# Mutating an antibody Fv against a lipoyl-binding domain

The binder covered a surface of strands and loops on a lipoyl-binding domain-containing protein from Bacteroidota, running from a loop bearing methionine and lysine to a strand carrying an arginine.

Target sequence: MKYDILVTEQGEYKTTFSRKYLIRKNYAPLNIKNVISAIPGTIIKLNIALKDEVAEGDVLLELDAMKMHNKILAPMSGIIKSIHVTEGVRVPKNFLMVEFE

Starting Fv: VH: QVQLKQSGAELVRPGASVKLSCKASGYTFTDHDINWLKKRPGQGLEWIARITPETGRIYYNENFKDKATLTAEKSSSNVYMQLSSLTSEDSAVYFCARLEYDEDDDWPSRMDVWGTGTTVTVSS VL: DIVMTQSQKFMSTSGGDRVSITCKTSQNVYDLVAWFQQKPGQSPKLLIYSASNRHTGVSDRFTGSGSGTEFIFTISYAQSEDLADYFCHQDFKLPLTFGAGTKLELK

The predicted pose of the binder on its target:
């Protein structure tokens, strides 16, 4: 069975997700140019601006989900096309936060 | 059954510090964030800060970052707020409030349970 | 910071009437507004969350409506136990902010 990675402020963990999570993962293919929220939370830090060039793995923003502080990493190298969040804003799950060109 | 019990009234001198407590009972302490709020007569509530008891992470209102320091003690289910360098502007009722959110992934949050309040009076 | 404005500081009731309190926000907060009741010497009590949802145990005489930048809180049949301070709160963006309150008084 393949493990998924949970990224937290303390690091990355290998885990097996619940059946509900696995079903959600299969509904739509991931578009890596679209950075969506995997969980609801508050945007506490935004490390990017429009037209920034970022490398894969750079921290784009930080999302506080009550018990967890999640760093949202660039899924690819590229240029930031749009940003749909600001610091201090709550986002629901599956919210489009950042788009790459 | 969910309760937040706050420490008793404080009469303090200008320039002193005070440490207020908020004891949680009737729920799993580490499952809910705690907000601290200030209420002065004739004014709206002011949000001071939020603490996540599980991790100890704190988010301060910029207006209070040099005034308030929050801590959490998991073993006793207590949240503390220390107020420093007290002035007459710090005389107020201080509340702690529990952040509740839905089990659904919508994540609506709300302050559903409030502490009893602690009156702080800074004498001249 | 998001400013929450309650234009009426005081409202009067002779009992049995409908009372409506308006809260305006300085920017869009979607439906992330709550309404609280506070009586003298007591803690605030949550009545309405997410603009229109009643909290558990709250009388159906209390209703909320609105979205975006304008929100309305209504007491459909005001009673003596409803004499209190009422304030709105936004939970959309930090810092969390509150209206200054509207005191409901007996005429």
């Amino acid at each position: 069975m393949k493990y998924d990675i949970l990224v937290t402020e303390q690091g990355e963990y290998k885990t097996t997700f619940s059946r509900k999570y696995l079903i959600r993962k299969n509904y739509a293919p991931l578009n890596i140019k679209n950075v969506i929220s995997a969980i609801p939370g508050t945007i506490i830090k935004l490390n990017i601006a429009l037209k920034d060039e970022v490398a894969e793995g750079d921290v784009l923003l930080e999302l506080d989900a009550m018990k967890m502080h999640n760093k949202i990493l660039a899924p690819m190298s590229g240029i930031i096309k749009s940003i749909h969040v600001t610091e201090g804003v709550r986002v629901p799950k599956n919210f489009l936060m950042v788009e790459f060109e | 059954q969910v309760q937040l019990k706050q420490s008793g009234a404080e009469l303090v001198r200008p320039g002193a510090s005070v440490k207020l407590s908020c004891k949680a009972s009737g729920y799993t302490f580490t499952d809910h964030d705690i907000n601290w709020l200030k209420k002065r007569p004739g004014q709206g509530l002011e949000w001071i800060a939020r603490i996540t008891p599980e991790t100890g992470r704190i988010y301060y209102n910029e207006n209070f970052k040099d005034k308030a320091t929050l801590t959490a003690e998991k073993s006793s289910s207590n949240v503390y707020m220390q107020l420093s360098s007290l002035t007459s502007e710090d005389s107020a009722v201080y509340f702690c409030a529990r952040l509740e959110y839905d089990e659904d992934d919508d994540w609506p949050s709300r302050m559903d349970v409030w502490g009893t309040g602690t009156t702080v009076t800074v004498s001249s | 910071d998001i400013v929450m404005t309650q234009s009426q500081k005081f409202m009067s009731t002779s009992g049995g009437d409908r009372v409506s309190i308006t809260c305006k926000t300085s920017q869009n907060v979607y439906d992330l507004v709550a309404w609280f009741q506070q009586k003298p010497g007591q803690s605030p009590k949550l009545l309405i969350y997410s603009a229109s949802n009643r909290h558990t145990g709250v009388s159906d005489r209390f209703t909320g409506s609105g979205s975006g930048t304008e929100f309305i809180f209504t007491i459909s049949y005001a009673q003596s136990e409803d004499l209190a301070d009422y304030f709105c709160h936004q939970d959309f963006k930090l810092p969390l902010t509150f209206g200054a309150g509207t005191k409901l008084e007996l005429k």

Binder residues carry the prefix H: (heavy chain) or L: (light chain) and are numbered sequentially along each chain, while target residues have no prefix. Initially, the heavy chain surrounded M66 and K67, and both CDR3 loops met R90. All structures and outcomes were computed, and none was confirmed by experiment.

## Candidate 1

In H:T52E + H:R57T + L:D91Q + L:K93L, the original H:T52 hydrogen-bonded to the M66 backbone, H:R57 and L:D91 formed salt bridges with D64 and R90 respectively, and L:K93 lay against G88 and V89. Relative to the start, the combination was predicted to be detrimental to binding. No reliable pose emerged, possibly because several polar anchors were changed together.

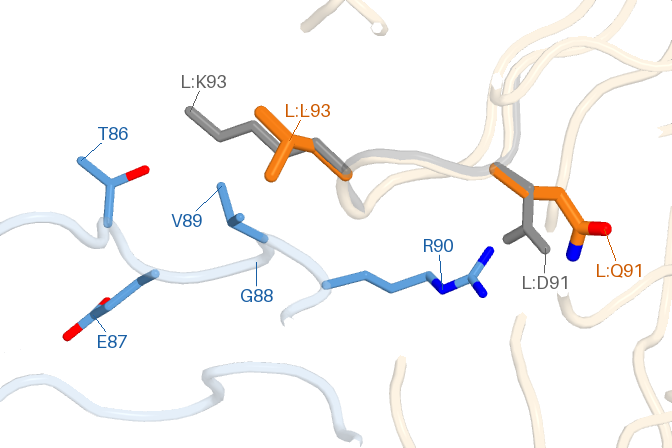
L:K93L and L:D91Q overlaid on the earlier pose near G88, V89 and R90, with old side chains gray, new ones orange and target residues blue. The close-ups each come from a single predicted structure, whose polar contacts are dashed; the text follows the consensus of the predictions, so the two can differ.

## Candidate 2

H:T55N + H:D105Y altered residues that only grazed K67 and P40, respectively. With these mutations, the modelled hold on the target loosened. The binder could not be placed confidently, and such marginal contacts did not explain the loss.

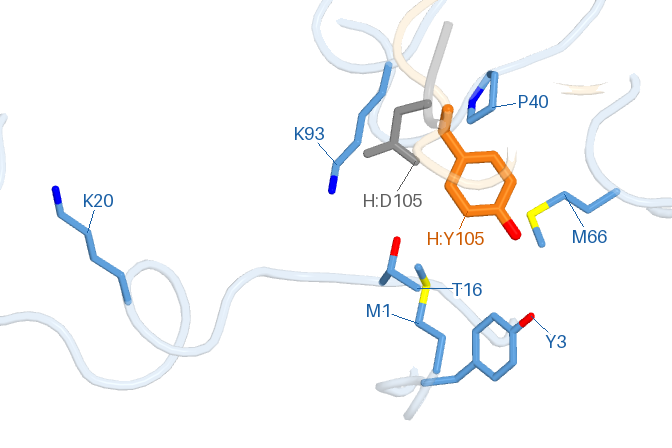
H:D105Y with target residues including P40, M66 and K93.

## Candidate 3

H:D33P replaced a CDR-H1 aspartate resting against M66. Checked computationally, it looked like an upgrade and became the best design so far. Proline kept the M66 contact, although the salt bridge between H:R57 and D64 disappeared. A nonpolar ring probably suited methionine better than a carboxylate, which is costly to remove from water.

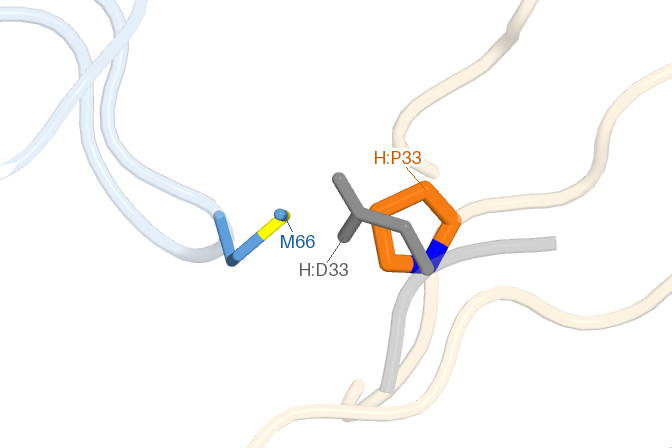
H:D33P beside M66.

## Candidate 4

H:R57F + H:D106Y + L:L32A + L:K93L changed residues that respectively touched H69, grazed P40, leaned on R90, and lay against G88 and V89. The variant was predicted to bind much as the best design so far did, and was not kept. In a shifted pose, H:F57 met I44, D64 and H69, H:Y106 reached P92, and L:A32 nearly lost R90. Gains and losses in packing may have cancelled.

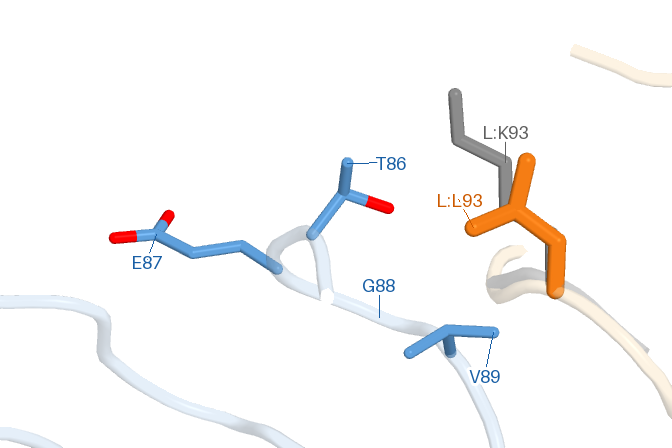
L:K93L near G88 and V89, with the old binder overlaid on the new pose.

## Candidate 5

H:D31E + H:Y101N + H:S109D + L:L94N involved, in order, a salt bridge with K67, packing against M66, a hydrogen bond to R90, and contacts with T42 and G88. The variant was expected to bind far worse than the best design so far. Its pose was uncertain, but exchanging two packing side chains for small, polar asparagines may have contributed.

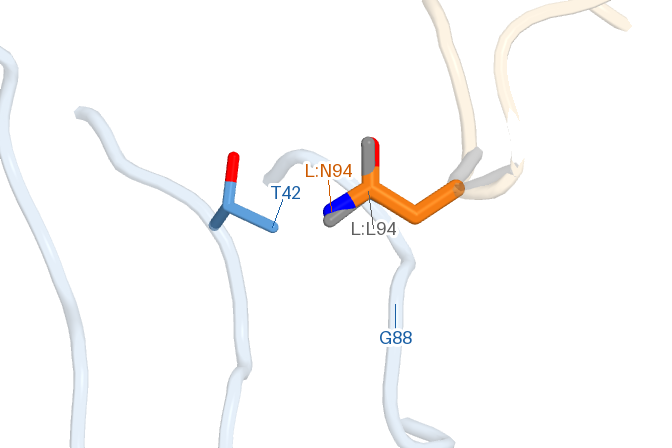
L:L94N overlaid on the earlier pose beside T42 and G88.

## Candidate 6

H:R57F alone replaced the CDR-H2 arginine touching H69. Against the best design so far, predicted binding was stronger, and the mutation was carried forward. Phenylalanine contacted I44, D64 and H69, while H:E54 gained K67, H:T55 gained M68, and H:Y59 lost D64. With the arginine's salt bridge already gone, an aromatic ring probably made better use of the nonpolar surface at I44.

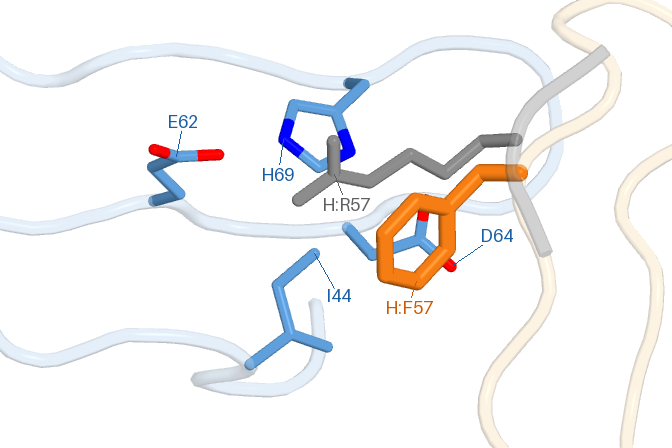
H:R57F among I44, E62, D64 and H69.

## Candidate 7

H:D106L + L:K93L replaced a CDR-H3 aspartate that skimmed P40 and P92 and a CDR-L3 lysine against G88 and V89. Relative to the best design so far, the pair was predicted to be highly beneficial, and both were retained. H:L106 packed against P40 and made a backbone hydrogen bond to R90, while L:L93 kept the lysine's contacts. Leucines plausibly suited these nonpolar neighbours better than charges did, although neither mutation was tested alone.

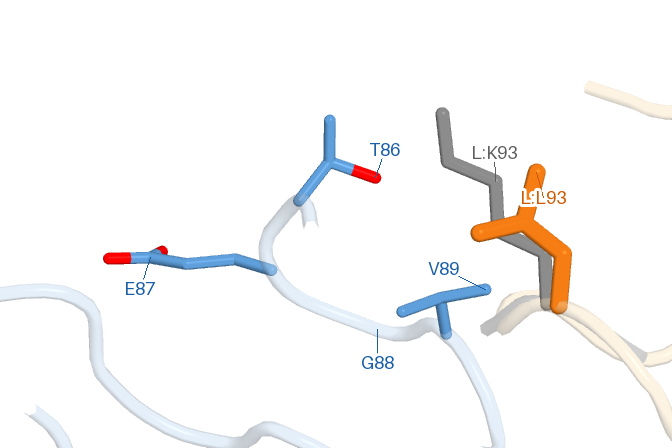
L:K93L beside E87, G88 and V89.

## Candidate 8

H:T52I + H:E54A + L:D91F + L:F92V changed two heavy-chain residues touching K67, the aspartate paired with R90, and the phenylalanine covering V89 and R90. With these mutations, the computed hold loosened greatly. No dependable pose was found. Removing both the countercharge and the aromatic cover of R90 was one plausible cause.

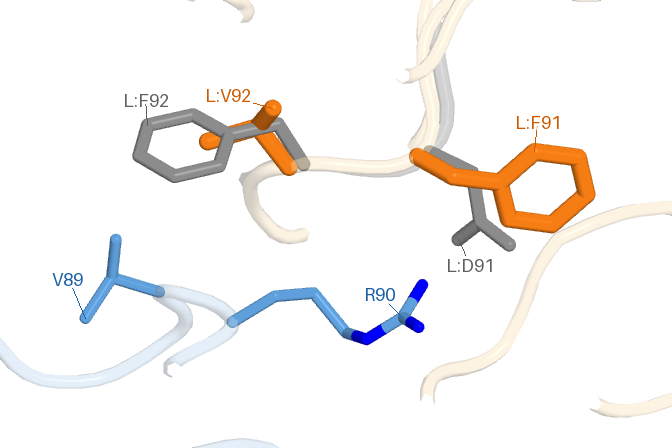
L:F92V and L:D91F overlaid on the earlier pose near V89 and R90.

## Candidate 9

Before H:T55A + H:Y59W + L:L32A + L:F92L, H:T55 brushed K67 and M68, H:Y59 touched I44, and both light-chain residues pressed against R90. In the computed comparison with the best design so far, this looked like a large downgrade. The pose was unresolved, though smaller side chains around R90 or crowding by tryptophan could have been responsible.

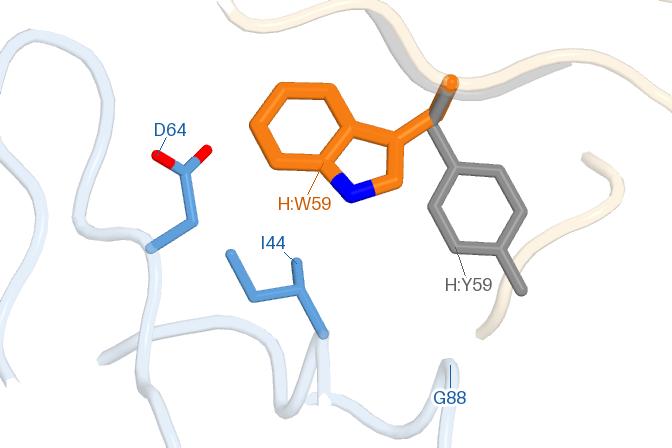
H:Y59W overlaid on the earlier pose near I44, D64 and G88.

## Candidate 10

H:E54Q neutralised a CDR-H2 glutamate lying against K67. Once mutated, the binder was predicted to bind about as before, so glutamate stayed. Glutamine made the same contact, suggesting that the charge mattered little here.

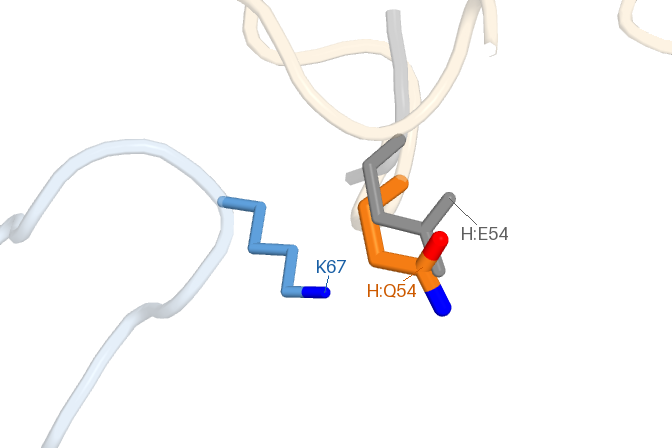
H:E54Q beside K67.

## Candidate 11

In H:T55N + H:F57Y + H:W107M + L:L93S, the outgoing H:T55 grazed K67 and M68, H:F57 touched I44, H:W107 spanned P40, R90, V91 and P92, and L:L93 met G88 and V89. The variant was expected to bind much worse than the best design so far. It had no trustworthy pose. Losing the broad tryptophan ring and the leucine may have stripped away useful nonpolar packing.

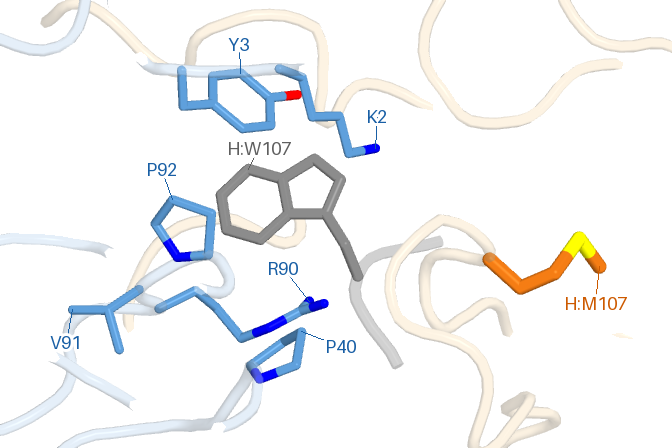
H:W107M overlaid on the earlier pose near P40, R90, V91 and P92.

## Candidate 12

H:P33M + H:F57L + H:S109R + L:L94I altered, respectively, contacts with M66 and I44, a hydrogen bond to R90, and packing against T42 and G88. Against the best design so far, modelled binding was far weaker. H:M33 and H:L57 kept their partners, but H:R109 brought a positive charge close to R90, and L:I94 retained only its backbone hydrogen bond with G88. Repulsion and lost packing were both likely contributors.

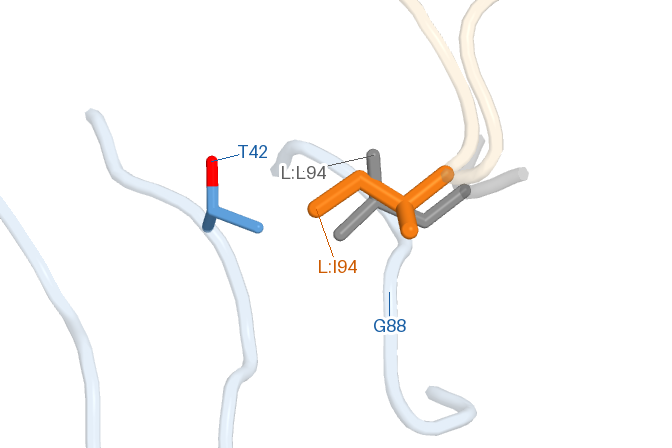
L:L94I beside T42 and G88.

## Candidate 13

H:D105T + L:F92L replaced an aspartate at the fringe of P40 and the phenylalanine over V89 and R90. Relative to the best design so far, the pair was predicted to be strongly detrimental. H:T105 remained peripheral, while L:L92 kept V89 and its backbone hydrogen bond but no longer packed against R90. H:L106 lost P40, and both it and H:W107 lost their backbone bonds to R90. The aromatic ring may have held R90 in position for CDR-H3, though an effect of H:D105T could not be excluded.

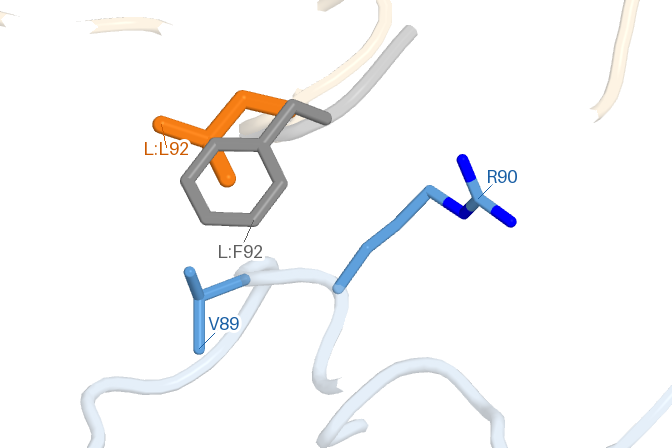
L:F92L beside V89 and R90.

## Candidate 14

In H:E100R + H:P108I + L:N53K + L:L94F, the original H:E100 and L:N53 had no persistent target contact, H:P108 grazed R90, and L:L94 sat against T42 and G88. Assessed computationally, the combination looked like an upgrade, and all four mutations were carried forward. L:F94 preserved the leucine's contacts, and the other three still made little or no contact. H:Y59 gained packing and a hydrogen bond with E87, while H:L106 lost its bond to R90. A fuller fit by phenylalanine or the added positive charge may have helped, but the contacts did not single out a cause.

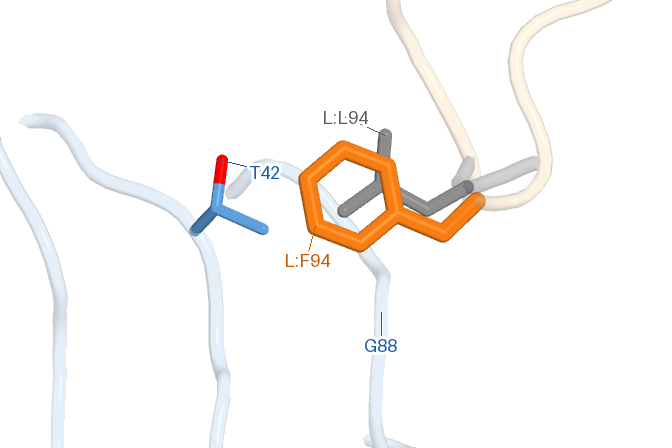
L:L94F beside T42 and G88.

## Candidate 15

H:Y59M + H:W107E replaced the tyrosine contacting I44 and E87 and the tryptophan spanning P40, R90, V91 and P92. Checked by computation against the best design so far, this looked like a severe downgrade. H:M59 kept I44 but lost E87. H:E107 retained P40, P92 and its backbone bond to R90, and added a hydrogen bond to the target's K93 backbone, but stopped packing against R90 and V91. L:F92 also lost its packing against R90. The new polar contact apparently could not replace what the aromatic residues had supplied.

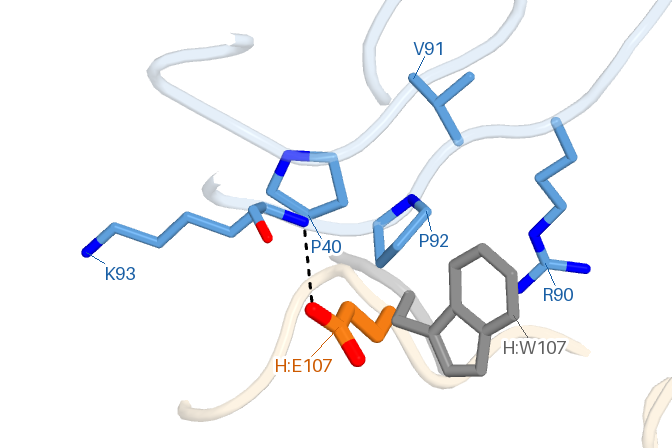
H:W107E among P40, R90, V91, P92 and K93.

## The final design and what the target favored

Candidate 14 was the best design overall and was predicted to bind far better than the start. It carried H:D33P + H:R57F + H:E100R + H:D106L + H:P108I + L:N53K + L:K93L + L:L94F.

Final Fv: VH: QVQLKQSGAELVRPGASVKLSCKASGYTFTDHPINWLKKRPGQGLEWIARITPETGFIYYNENFKDKATLTAEKSSSNVYMQLSSLTSEDSAVYFCARLRYDEDDLWISRMDVWGTGTTVTVSS VL: DIVMTQSQKFMSTSGGDRVSITCKTSQNVYDLVAWFQQKPGQSPKLLIYSASKRHTGVSDRFTGSGSGTEFIFTISYAQSEDLADYFCHQDFLFPLTFGAGTKLELK

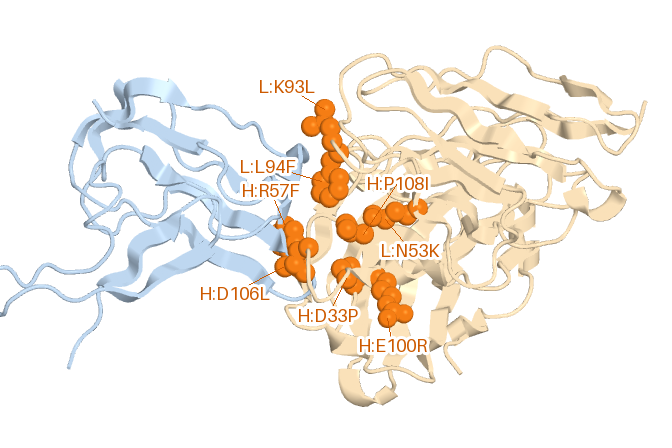
The final complex, with the target pale blue, the binder pale orange and side chains that differ from the start as orange spheres.

The predictions favored an interface centred on R90, with a countercharge at L:D91, a small hydrogen-bonding residue at H:S109, and packing from L:L32 and the aromatic L:F92 and H:W107. Backbone hydrogen bonds from CDR-L3 to G88 and R90 accompanied this core. Around it, they favored nonpolar side chains: H:P33 against M66, H:F57 against I44 and H69, H:L106 against P40 and M66, L:L93 against V89, and L:F94 against T42. H:Y101 on M66, the H:D31 salt bridge with K67 and the H:Y59 hydrogen bond to E87 also featured in the final interface.

The predictions disfavored candidates that put a positive charge beside R90, removed its countercharge or aromatic cover, or placed asparagine or isoleucine at L:94. Among the gains, only H:D33P and H:R57F were isolated, so the other preferences remained inferences from combined mutations.